# A minibinder against a RelE/ParE family toxin

The target was a RelE/ParE family toxin from a type II toxin-antitoxin system of Flavobacteriales.

Target sequence: MEYFIEISEEAKANIEEALNYYSVISTSLKDRFEAELSKSIDLLSKNPLQHQIRYRKIRIAFTSVFPYGIHYIVENEYVYIFNILHTKRFFK

Its site spanned strands bearing Phe4, Ile5, Glu6, Ile7 and Tyr78, and helices bearing Ile15, Leu19, Leu37 and Ile41. Acidic residues, including Glu34, Asp42 and Glu77, bordered these hydrophobic surfaces. The starting binder, a helical protein of 91 residues, met the site mainly through helices 1 and 4.

Starting binder: MDRELGRRAFRLLRNDPELARAGVRALLASGFPEDPSPRLRRKLEELAREGDSASFLRIARLIFLFGSEASRRKLRRAAEAFVEREERRRR

Structure prediction before any mutation:
Amino acid sequence: MEYFIEISEEAKANIEEALNYYSVISTSLKDRFEAELSKSIDLLSKNPLQHQIRYRKIRIAFTSVFPYGIHYIVENEYVYIFNILHTKRFFK
Amino acid sequence: MDRELGRRAFRLLRNDPELARAGVRALLASGFPEDPSPRLRRKLEELAREGDSASFLRIARLIFLFGSEASRRKLRRAAEAFVEREERRRR
């Protein structure tokens, strides 16, 4: 059974920001990021409970090729993605 | 897509594979977003050939993640019409 993926407005903005960044470098790199992110989200739709809860209900799934973390919670058959953040750029 | 609208569509589709296939065919017949990359368009076509409820939801997700605002509005209107029709039919 698949879970329904819901994406916050902030997570959508995170994706758009990343896509814009990679598209400036090359169309090929942007396309690879799209494919990797889509694959990671597809995996979450199938097995979102495989990642441990980090704090409060939040789980993080990391993309393998690109340095991004998908921040989400699971409620019943729903996966709600709050943010998609660059792991190295969160030095703050 | 409205969070509640999306959840209503999901519940309908997960229980009715033939309805999901019809939804995929309707999306294809109405035209894919004119601006998706060649890679995104090919992935959408692959999912449409699979034609199950999971494929419909993945197509919607790809349009929502990577589609234009025009394509997202088309998806939203299609989802609204679909949910309203099916909920009325199932009364």

All structures and binding changes described here were computed, and none was measured at the bench. Every edit was to the binder, and each mutant was made from and compared with the best design so far, called the parent.

## Arg61Met + Phe66Leu

In helix 4, Arg61 lay against target Ile5 and Ile41 and formed a salt bridge with Asp42, while Phe66 rested on target Leu19, Glu34 and Leu37. In our computational screen, Arg61Met + Phe66Leu was predicted to weaken binding. No reliable complex emerged, and the lost charge or the lost ring could have been responsible.

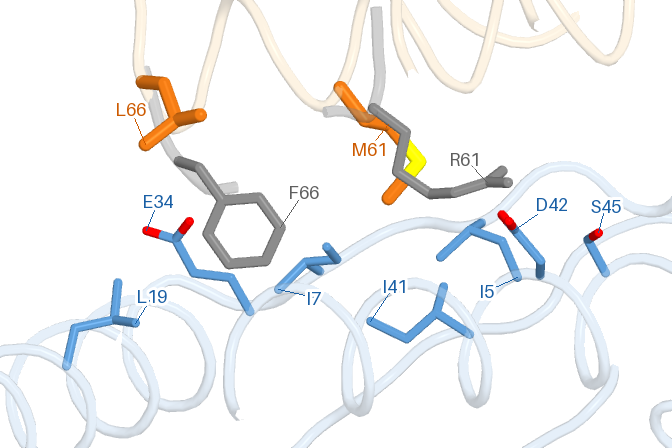
Arg61Met + Phe66Leu on the parent's pose near target Ile41, Asp42 and Leu19, with old side chains gray, new ones orange and target residues blue. Here and below, any dashes link polar atoms that lie close in one sampled model; a bond that most other predictions lack is treated as absent in the text.

## Phe10Tyr + Arg61Gln

Phe10, in helix 1, touched target Tyr3, Phe4, Glu77 and Tyr78, and Arg61 paired with target Asp42. Phe10Tyr + Arg61Gln appeared to impair modelled binding, leaving the binder's placement uncertain. Glutamine cannot form a salt bridge, but its effect was inseparable from that of the added hydroxyl.

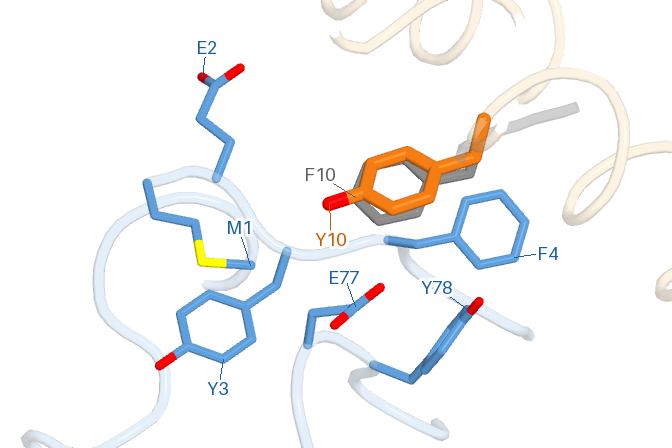
Phe10Tyr beside target Tyr3, Phe4, Glu77 and Tyr78.

## Arg3Lys + Arg39Asn

Arg3, in helix 1, formed a salt bridge with target Glu6 and lay against Tyr80. Arg39, in helix 3, only grazed target Asp31 and Ala35. With Arg3Lys + Arg39Asn in place, the binder roughly matched the parent in predicted binding, and the parent was retained. Lys3 touched Glu6 without a salt bridge, Asn39 stayed peripheral, and binder Arg72 lost its pairing with target Glu16. Those ion pairs therefore seemed dispensable.

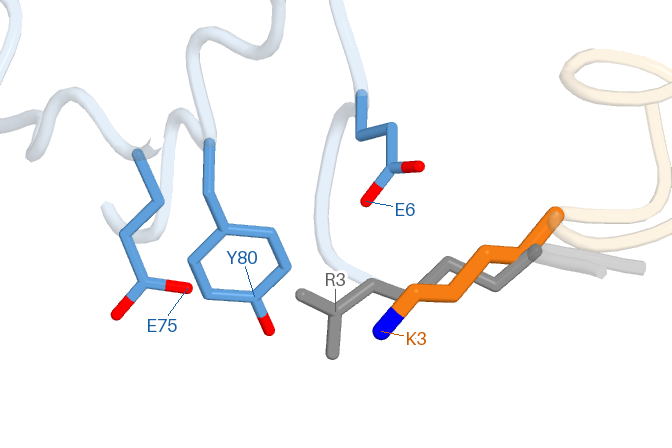
Arg3Lys near target Glu6 and Tyr80.

## Lys43Met

Lys43, in helix 3, had no persistent contact with the target. Lys43Met pushed predicted binding downward, and no dependable pose was found. The parent's contacts did not explain this.

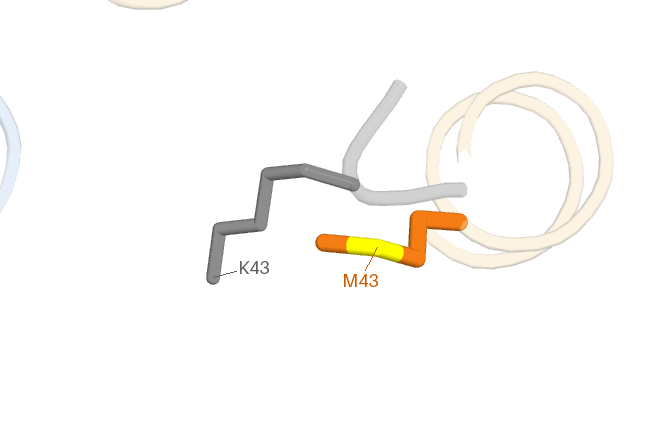
Lys43Met on the parent's pose, with no target residue close enough to draw.

## Phe10Tyr + Phe66Leu

Phe10 sat by target Phe4 and Tyr78, and Phe66 by target Leu19 and Leu37. After Phe10Tyr + Phe66Leu, the binder was predicted to hold the target more loosely than the parent did. Its position was unresolved. Added polarity at one hydrophobic patch, or reduced bulk at the other, may have spoiled the fit.

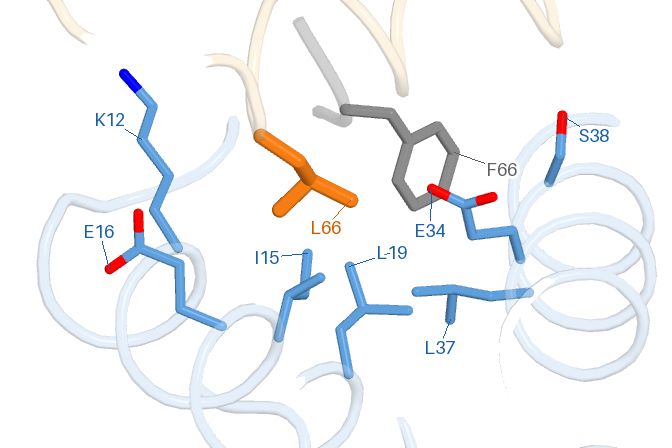
Phe66Leu near target Ile15, Leu19, Glu34 and Leu37.

## Gly6Leu + Arg61Gly

Gly6, in helix 1, brushed target Phe4, while Arg61 reached target Ile5, Ile41 and Asp42. The screen predicted that Gly6Leu + Arg61Gly would weaken binding, and gave no trustworthy complex. Glycine removes arginine's packing and charge and tends to destabilize helices, although the added leucine may also have interfered.

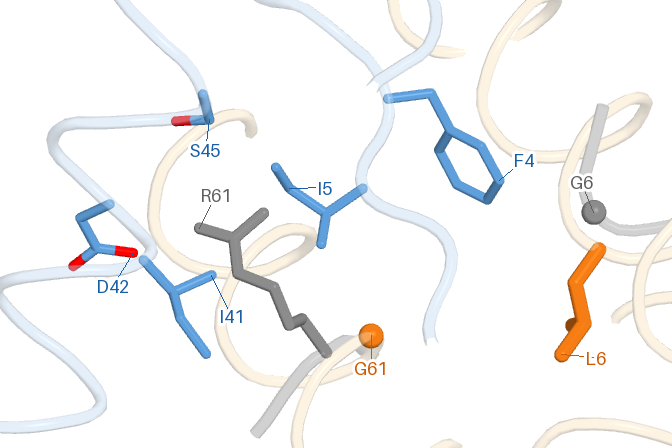
Gly6Leu + Arg61Gly on the parent's pose near target Phe4, Ile5, Ile41 and Asp42.

## Arg14Met + Arg61Gln + Phe64Glu

Arg14, in helix 1, paired with target Glu77, and Arg61 with target Asp42. Phe64, in helix 4, leaned on target Lys12. Arg14Met + Arg61Gln + Phe64Glu appeared to impair computed binding. The binder could not be placed reliably, perhaps because removing cations and adding an anion suited this acidic site poorly.

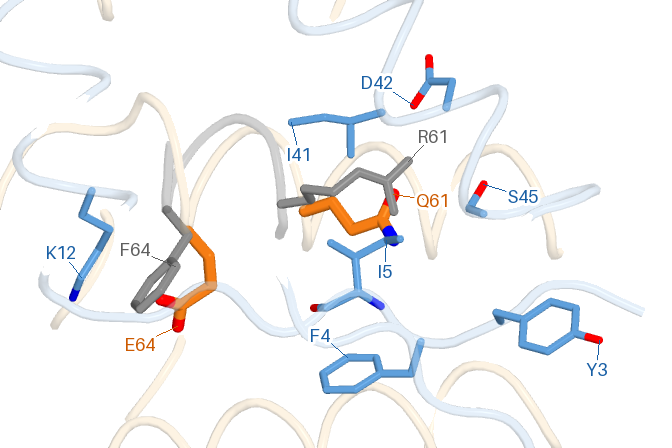
Arg61Gln and Phe64Glu on the parent's pose near target Asp42 and Lys12.

## Arg14Asp

Arg14's contact was its salt bridge with target Glu77. With Arg14Asp in place, the binder underperformed the parent in the prediction and had no well-defined pose. The charge reversal probably exchanged attraction for repulsion.

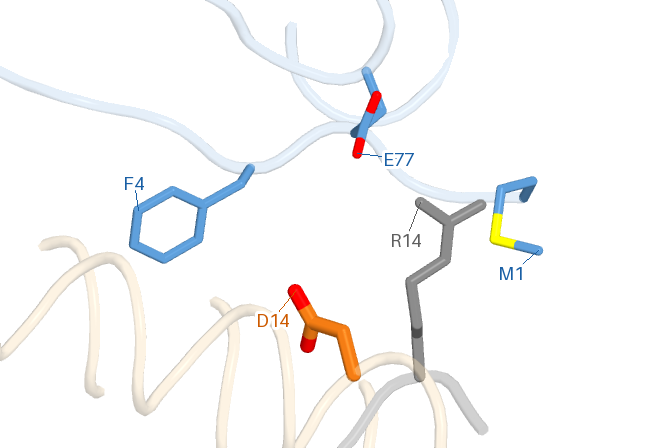
Arg14Asp on the parent's pose near target Phe4 and Glu77.

## Arg61Ser + Leu62Phe + Leu65Ile

Along helix 4, Arg61 paired with target Asp42, Leu62 skimmed target Ser38, and Leu65 nestled against target Ile7 and Ile41. Arg61Ser + Leu62Phe + Leu65Ile drove predicted binding down, with no credible complex. Serine lacks arginine's reach and charge, and the other edits reshaped the adjoining hydrophobic surface, so any could have contributed.

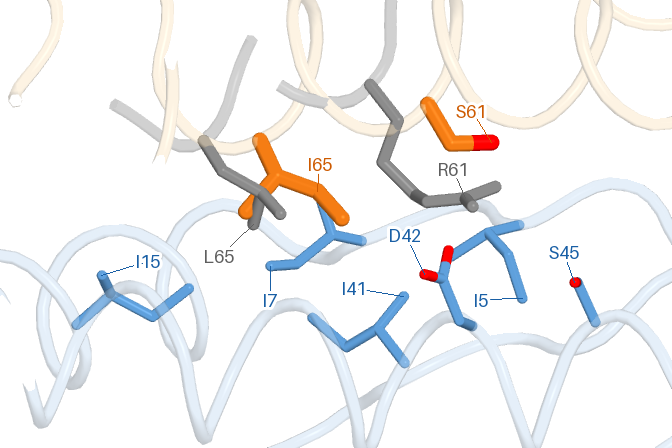
Arg61Ser and Leu65Ile near target Ile7, Ile41 and Asp42.

## Arg14Ile + Arg39Leu

Arg14 engaged target Glu77, and Arg39 lay at the fringe by target Asp31 and Ala35. After Arg14Ile + Arg39Leu, the predicted grip was looser than the parent's and the pose uncertain. Every replacement of Arg14 had accompanied a decline, consistent with a useful salt bridge, though only aspartate had been tested alone.

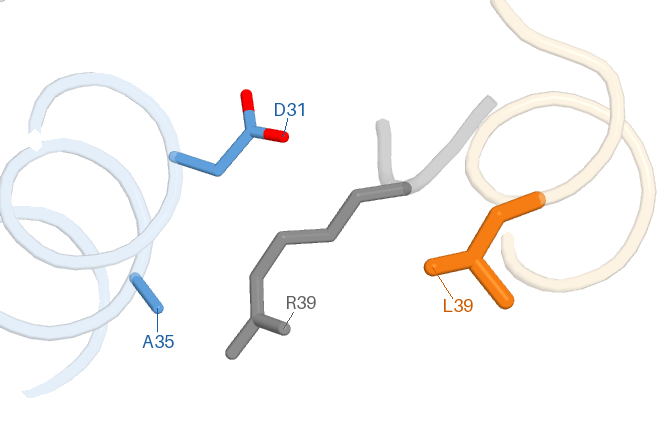
Arg39Leu on the parent's pose near target Asp31 and Ala35.

## Arg3His

Arg3 contacted target Glu6 and Tyr80. In our screen, Arg3His was predicted to weaken binding, and no convincing pose emerged. Since the lysine mutant had tolerated losing the salt bridge, the rigid ring may simply have fitted poorly.

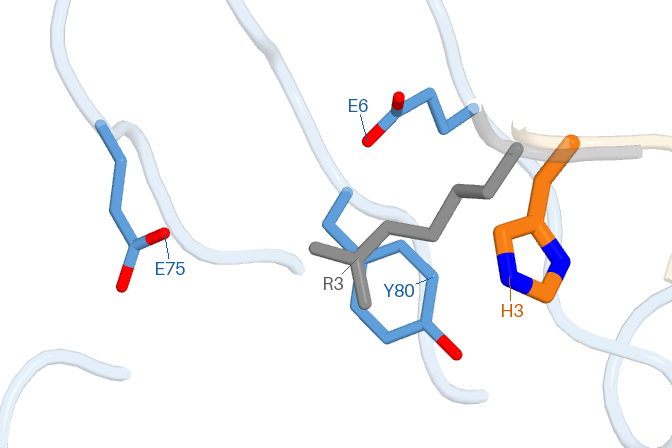
Arg3His on the parent's pose near target Glu6 and Tyr80.

## Phe66Tyr

Phe66 covered target Leu19, Glu34 and Leu37. Phe66Tyr appeared to impair modelled binding, and the complex was poorly defined. Burying a hydroxyl may have been costly. Together with the leucine mutants, this suggested a preference for a large, wholly nonpolar ring.

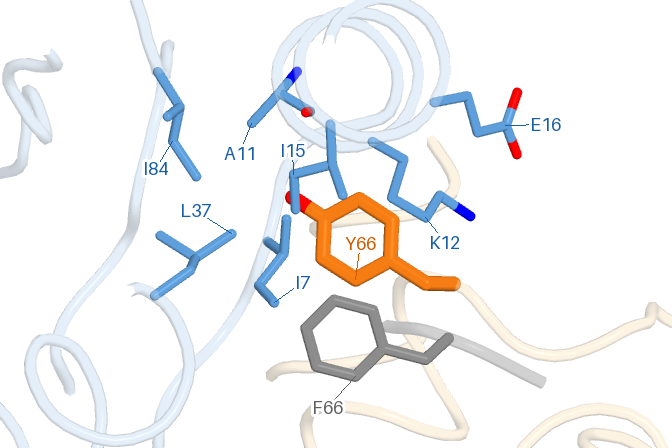
Phe66Tyr on the parent's pose near target Ile15, Glu16 and Leu37.

## Gly6Gln + Ala60His

Gly6 scarcely reached target Phe4, and Ala60, in helix 4, made no lasting target contact. With Gly6Gln + Ala60His in place, the binder outperformed the parent in predicted binding and became the new parent.

Gln6 lay against Phe4 and hydrogen-bonded to the backbone of target Ile5, while His60 remained unengaged. Binder Arg3 and Arg7 gained hydrogen bonds to target Tyr78, and Arg7 gave up target Glu6. An amide suits a strand's exposed backbone, making Gln6 the likelier contributor, although neither edit was tested alone.

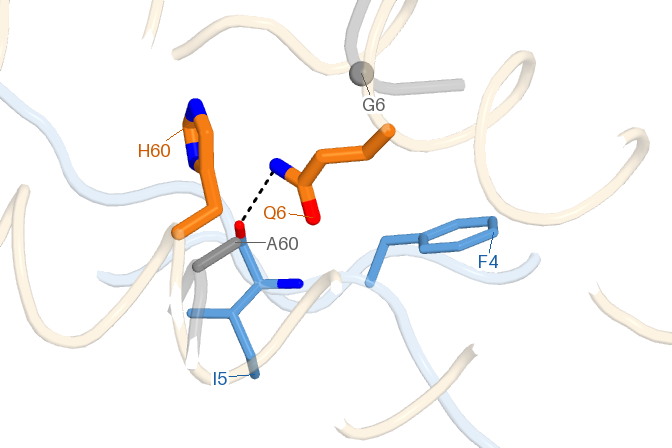
Gly6Gln + Ala60His near target Phe4 and Ile5, with the old binder laid onto the new pose.

## Gln6Glu + Arg39His

Gln6 engaged target Phe4 and Ile5. In this parent, Arg39 touched target Ala35 and formed a salt bridge and a backbone hydrogen bond with Asp31. Gln6Glu + Arg39His pushed predicted binding downward. Binder Glu6 merely brushed Ile5, His39 kept only Ala35, and binder Ser37 lost a hydrogen bond to Asp31. Glutamate's carboxylate cannot donate a hydrogen bond as glutamine's amide does, a plausible cause, though the losses at Asp31 may also have mattered.

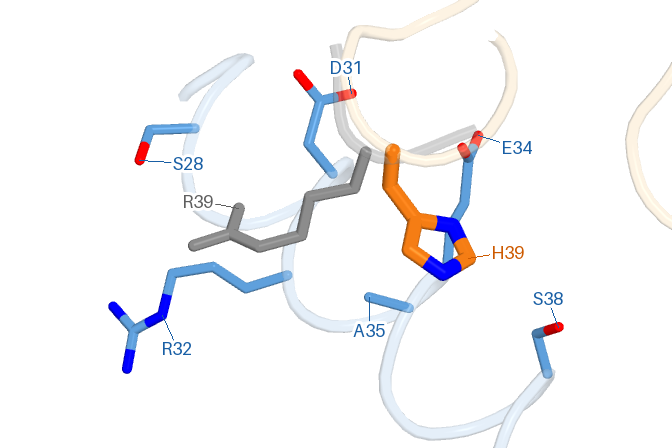
Arg39His near target Asp31, Arg32 and Ala35.

## Arg3Ala

Arg3 now paired with target Glu6 and met Tyr78 through packing and a backbone hydrogen bond. After Arg3Ala, the binder was predicted to hold the target more tightly than the parent did, and the edit was carried forward.

Ala3 fitted against target Phe4, Glu6 and Tyr78, with a backbone hydrogen bond to Glu6. Binder Glu4 gained a hydrogen bond to Tyr78, while Arg39 lost its bonds to target Asp31. The small side chain probably let helix 1 settle against the strands, as lysine and histidine had not done in the earlier parent.

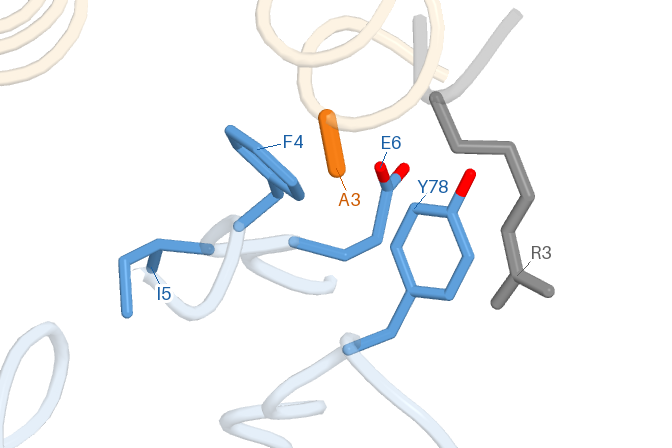
Arg3Ala beside target Phe4, Ile5, Glu6 and Tyr78.

## Met1Ser + Phe64Met

Met1, at the binder's amino terminus, grazed target Glu6, and Phe64 lay on target Ile7 and Lys12. In our screen, Met1Ser + Phe64Met was predicted to strengthen binding greatly, and this mutant became the parent.

Ser1 hydrogen-bonded to Glu6, whereas Met64 made only glancing contact with Lys12. Binder Arg61 gained a salt bridge with target Glu2. The new polar contacts or the removal of a bulky ring may have helped, but the contacts did not clearly explain so large a gain.

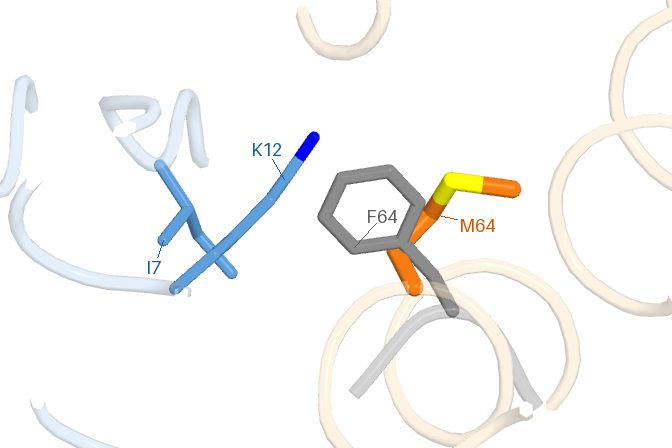
Phe64Met near target Ile7 and Lys12.

## Phe10Trp + Arg39Gly + Lys43Met

Phe10 rested on target Glu2 and Phe4, Arg39 on target Asp31 and Ala35, and Lys43 had no stable partner. Phe10Trp + Arg39Gly + Lys43Met appeared to improve modelled binding, and all three edits were kept.

Trp10 met the same partners with a broader ring, and Gly39 only skimmed target Asp31 and Glu34. Met43 lay against target Glu34 and Ala35, and binder Arg58 reached target Asp42. Lys43Met alone had lowered predicted binding in the starting design, so its effect probably depended on context, perhaps on room left by Arg39.

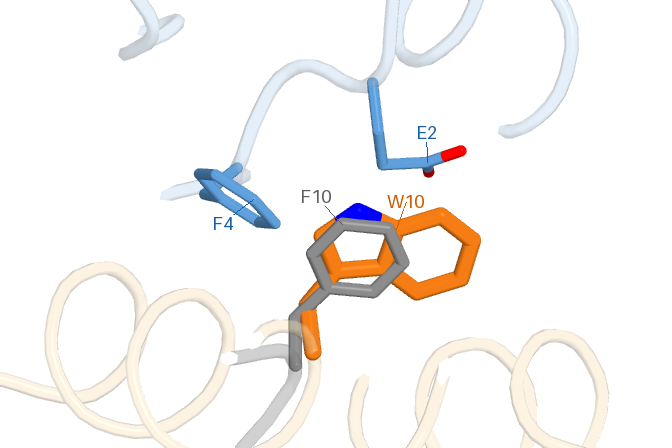
Phe10Trp beside target Glu2 and Phe4.

## Ser1Asn + Arg7Ile + Pro38Phe

Ser1 now only brushed target Glu6, as Pro38, in helix 3, did target Asp31. Arg7, in helix 1, lay across target Phe4, Glu77 and Tyr78 and formed a salt bridge with Glu77. With Ser1Asn + Arg7Ile + Pro38Phe in place, the binder fell far below the parent in predicted binding.

Ile7 kept the aromatic contacts but lost Glu77, although binder Arg11 took up a salt bridge there. Asn1 and Phe38 found no steady partners, and binder Asp2 and Ala3 lost contacts with target Glu6 and Phe4, respectively. A loosened start to helix 1 was a plausible cause, but no single edit could be blamed.

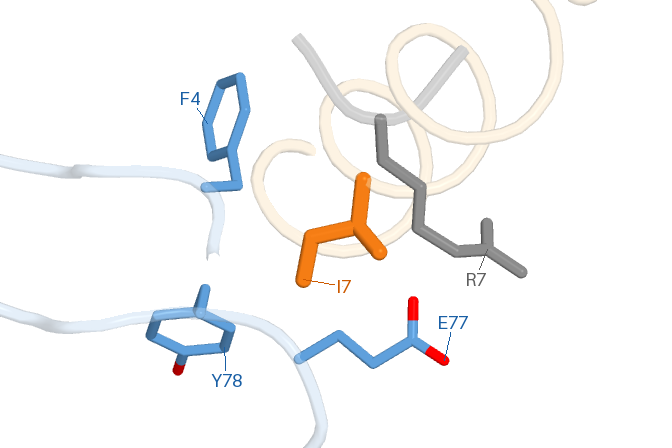
Arg7Ile near target Phe4, Glu77 and Tyr78.

## The resulting design

The best design carried Met1Ser + Arg3Ala + Gly6Gln + Phe10Trp + Arg39Gly + Lys43Met + Ala60His + Phe64Met. It was predicted to bind far better than the starting binder, with a confidently modelled interface.

Final binder: SDAELQRRAWRLLRNDPELARAGVRALLASGFPEDPSPGLRRMLEELAREGDSASFLRIHRLIMLFGSEASRRKLRRAAEAFVEREERRRR

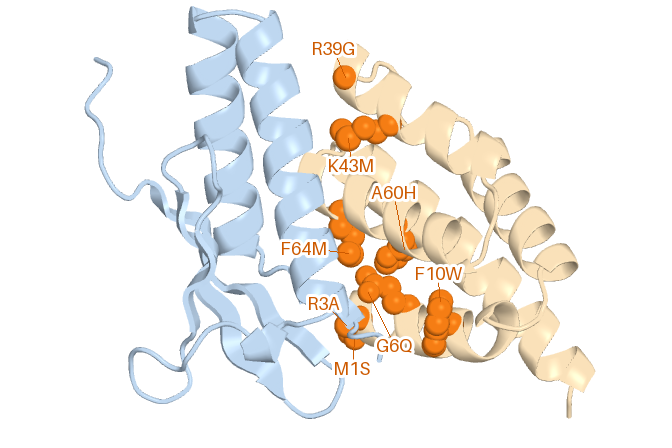
The final complex, with the target pale blue, the binder pale orange and side chains that differ from the start as orange spheres.

## What the target asks of a binder

Against the target's strands, the predictions favored a close-fitting helix 1. It had a small residue at binder position 3, an amide at 6 to bond with the backbone of target Ile5, arginine at 7 spanning target Phe4, Tyr78 and Glu77, and a large aromatic at 10.

On helix 4, they favored retaining Leu65 and Phe66 against target Ile7, Ile15, Leu37 and Ile41, with Arg58 and Arg61 facing target Asp42. Binder Leu57 covered target Phe4, and Met43, on helix 3, added packing on target Glu34 and Ala35. Apart from Ala3 and Phe66, these preferences rested on combined edits or on contacts alone.

The predictions disfavored tyrosine at binder position 66 and, in the starting design, histidine at 3 and aspartate at 14. More tentatively, they argued against glutamate at 6, tyrosine at 10, leucine at 66 and the removal of Arg7 or Arg61.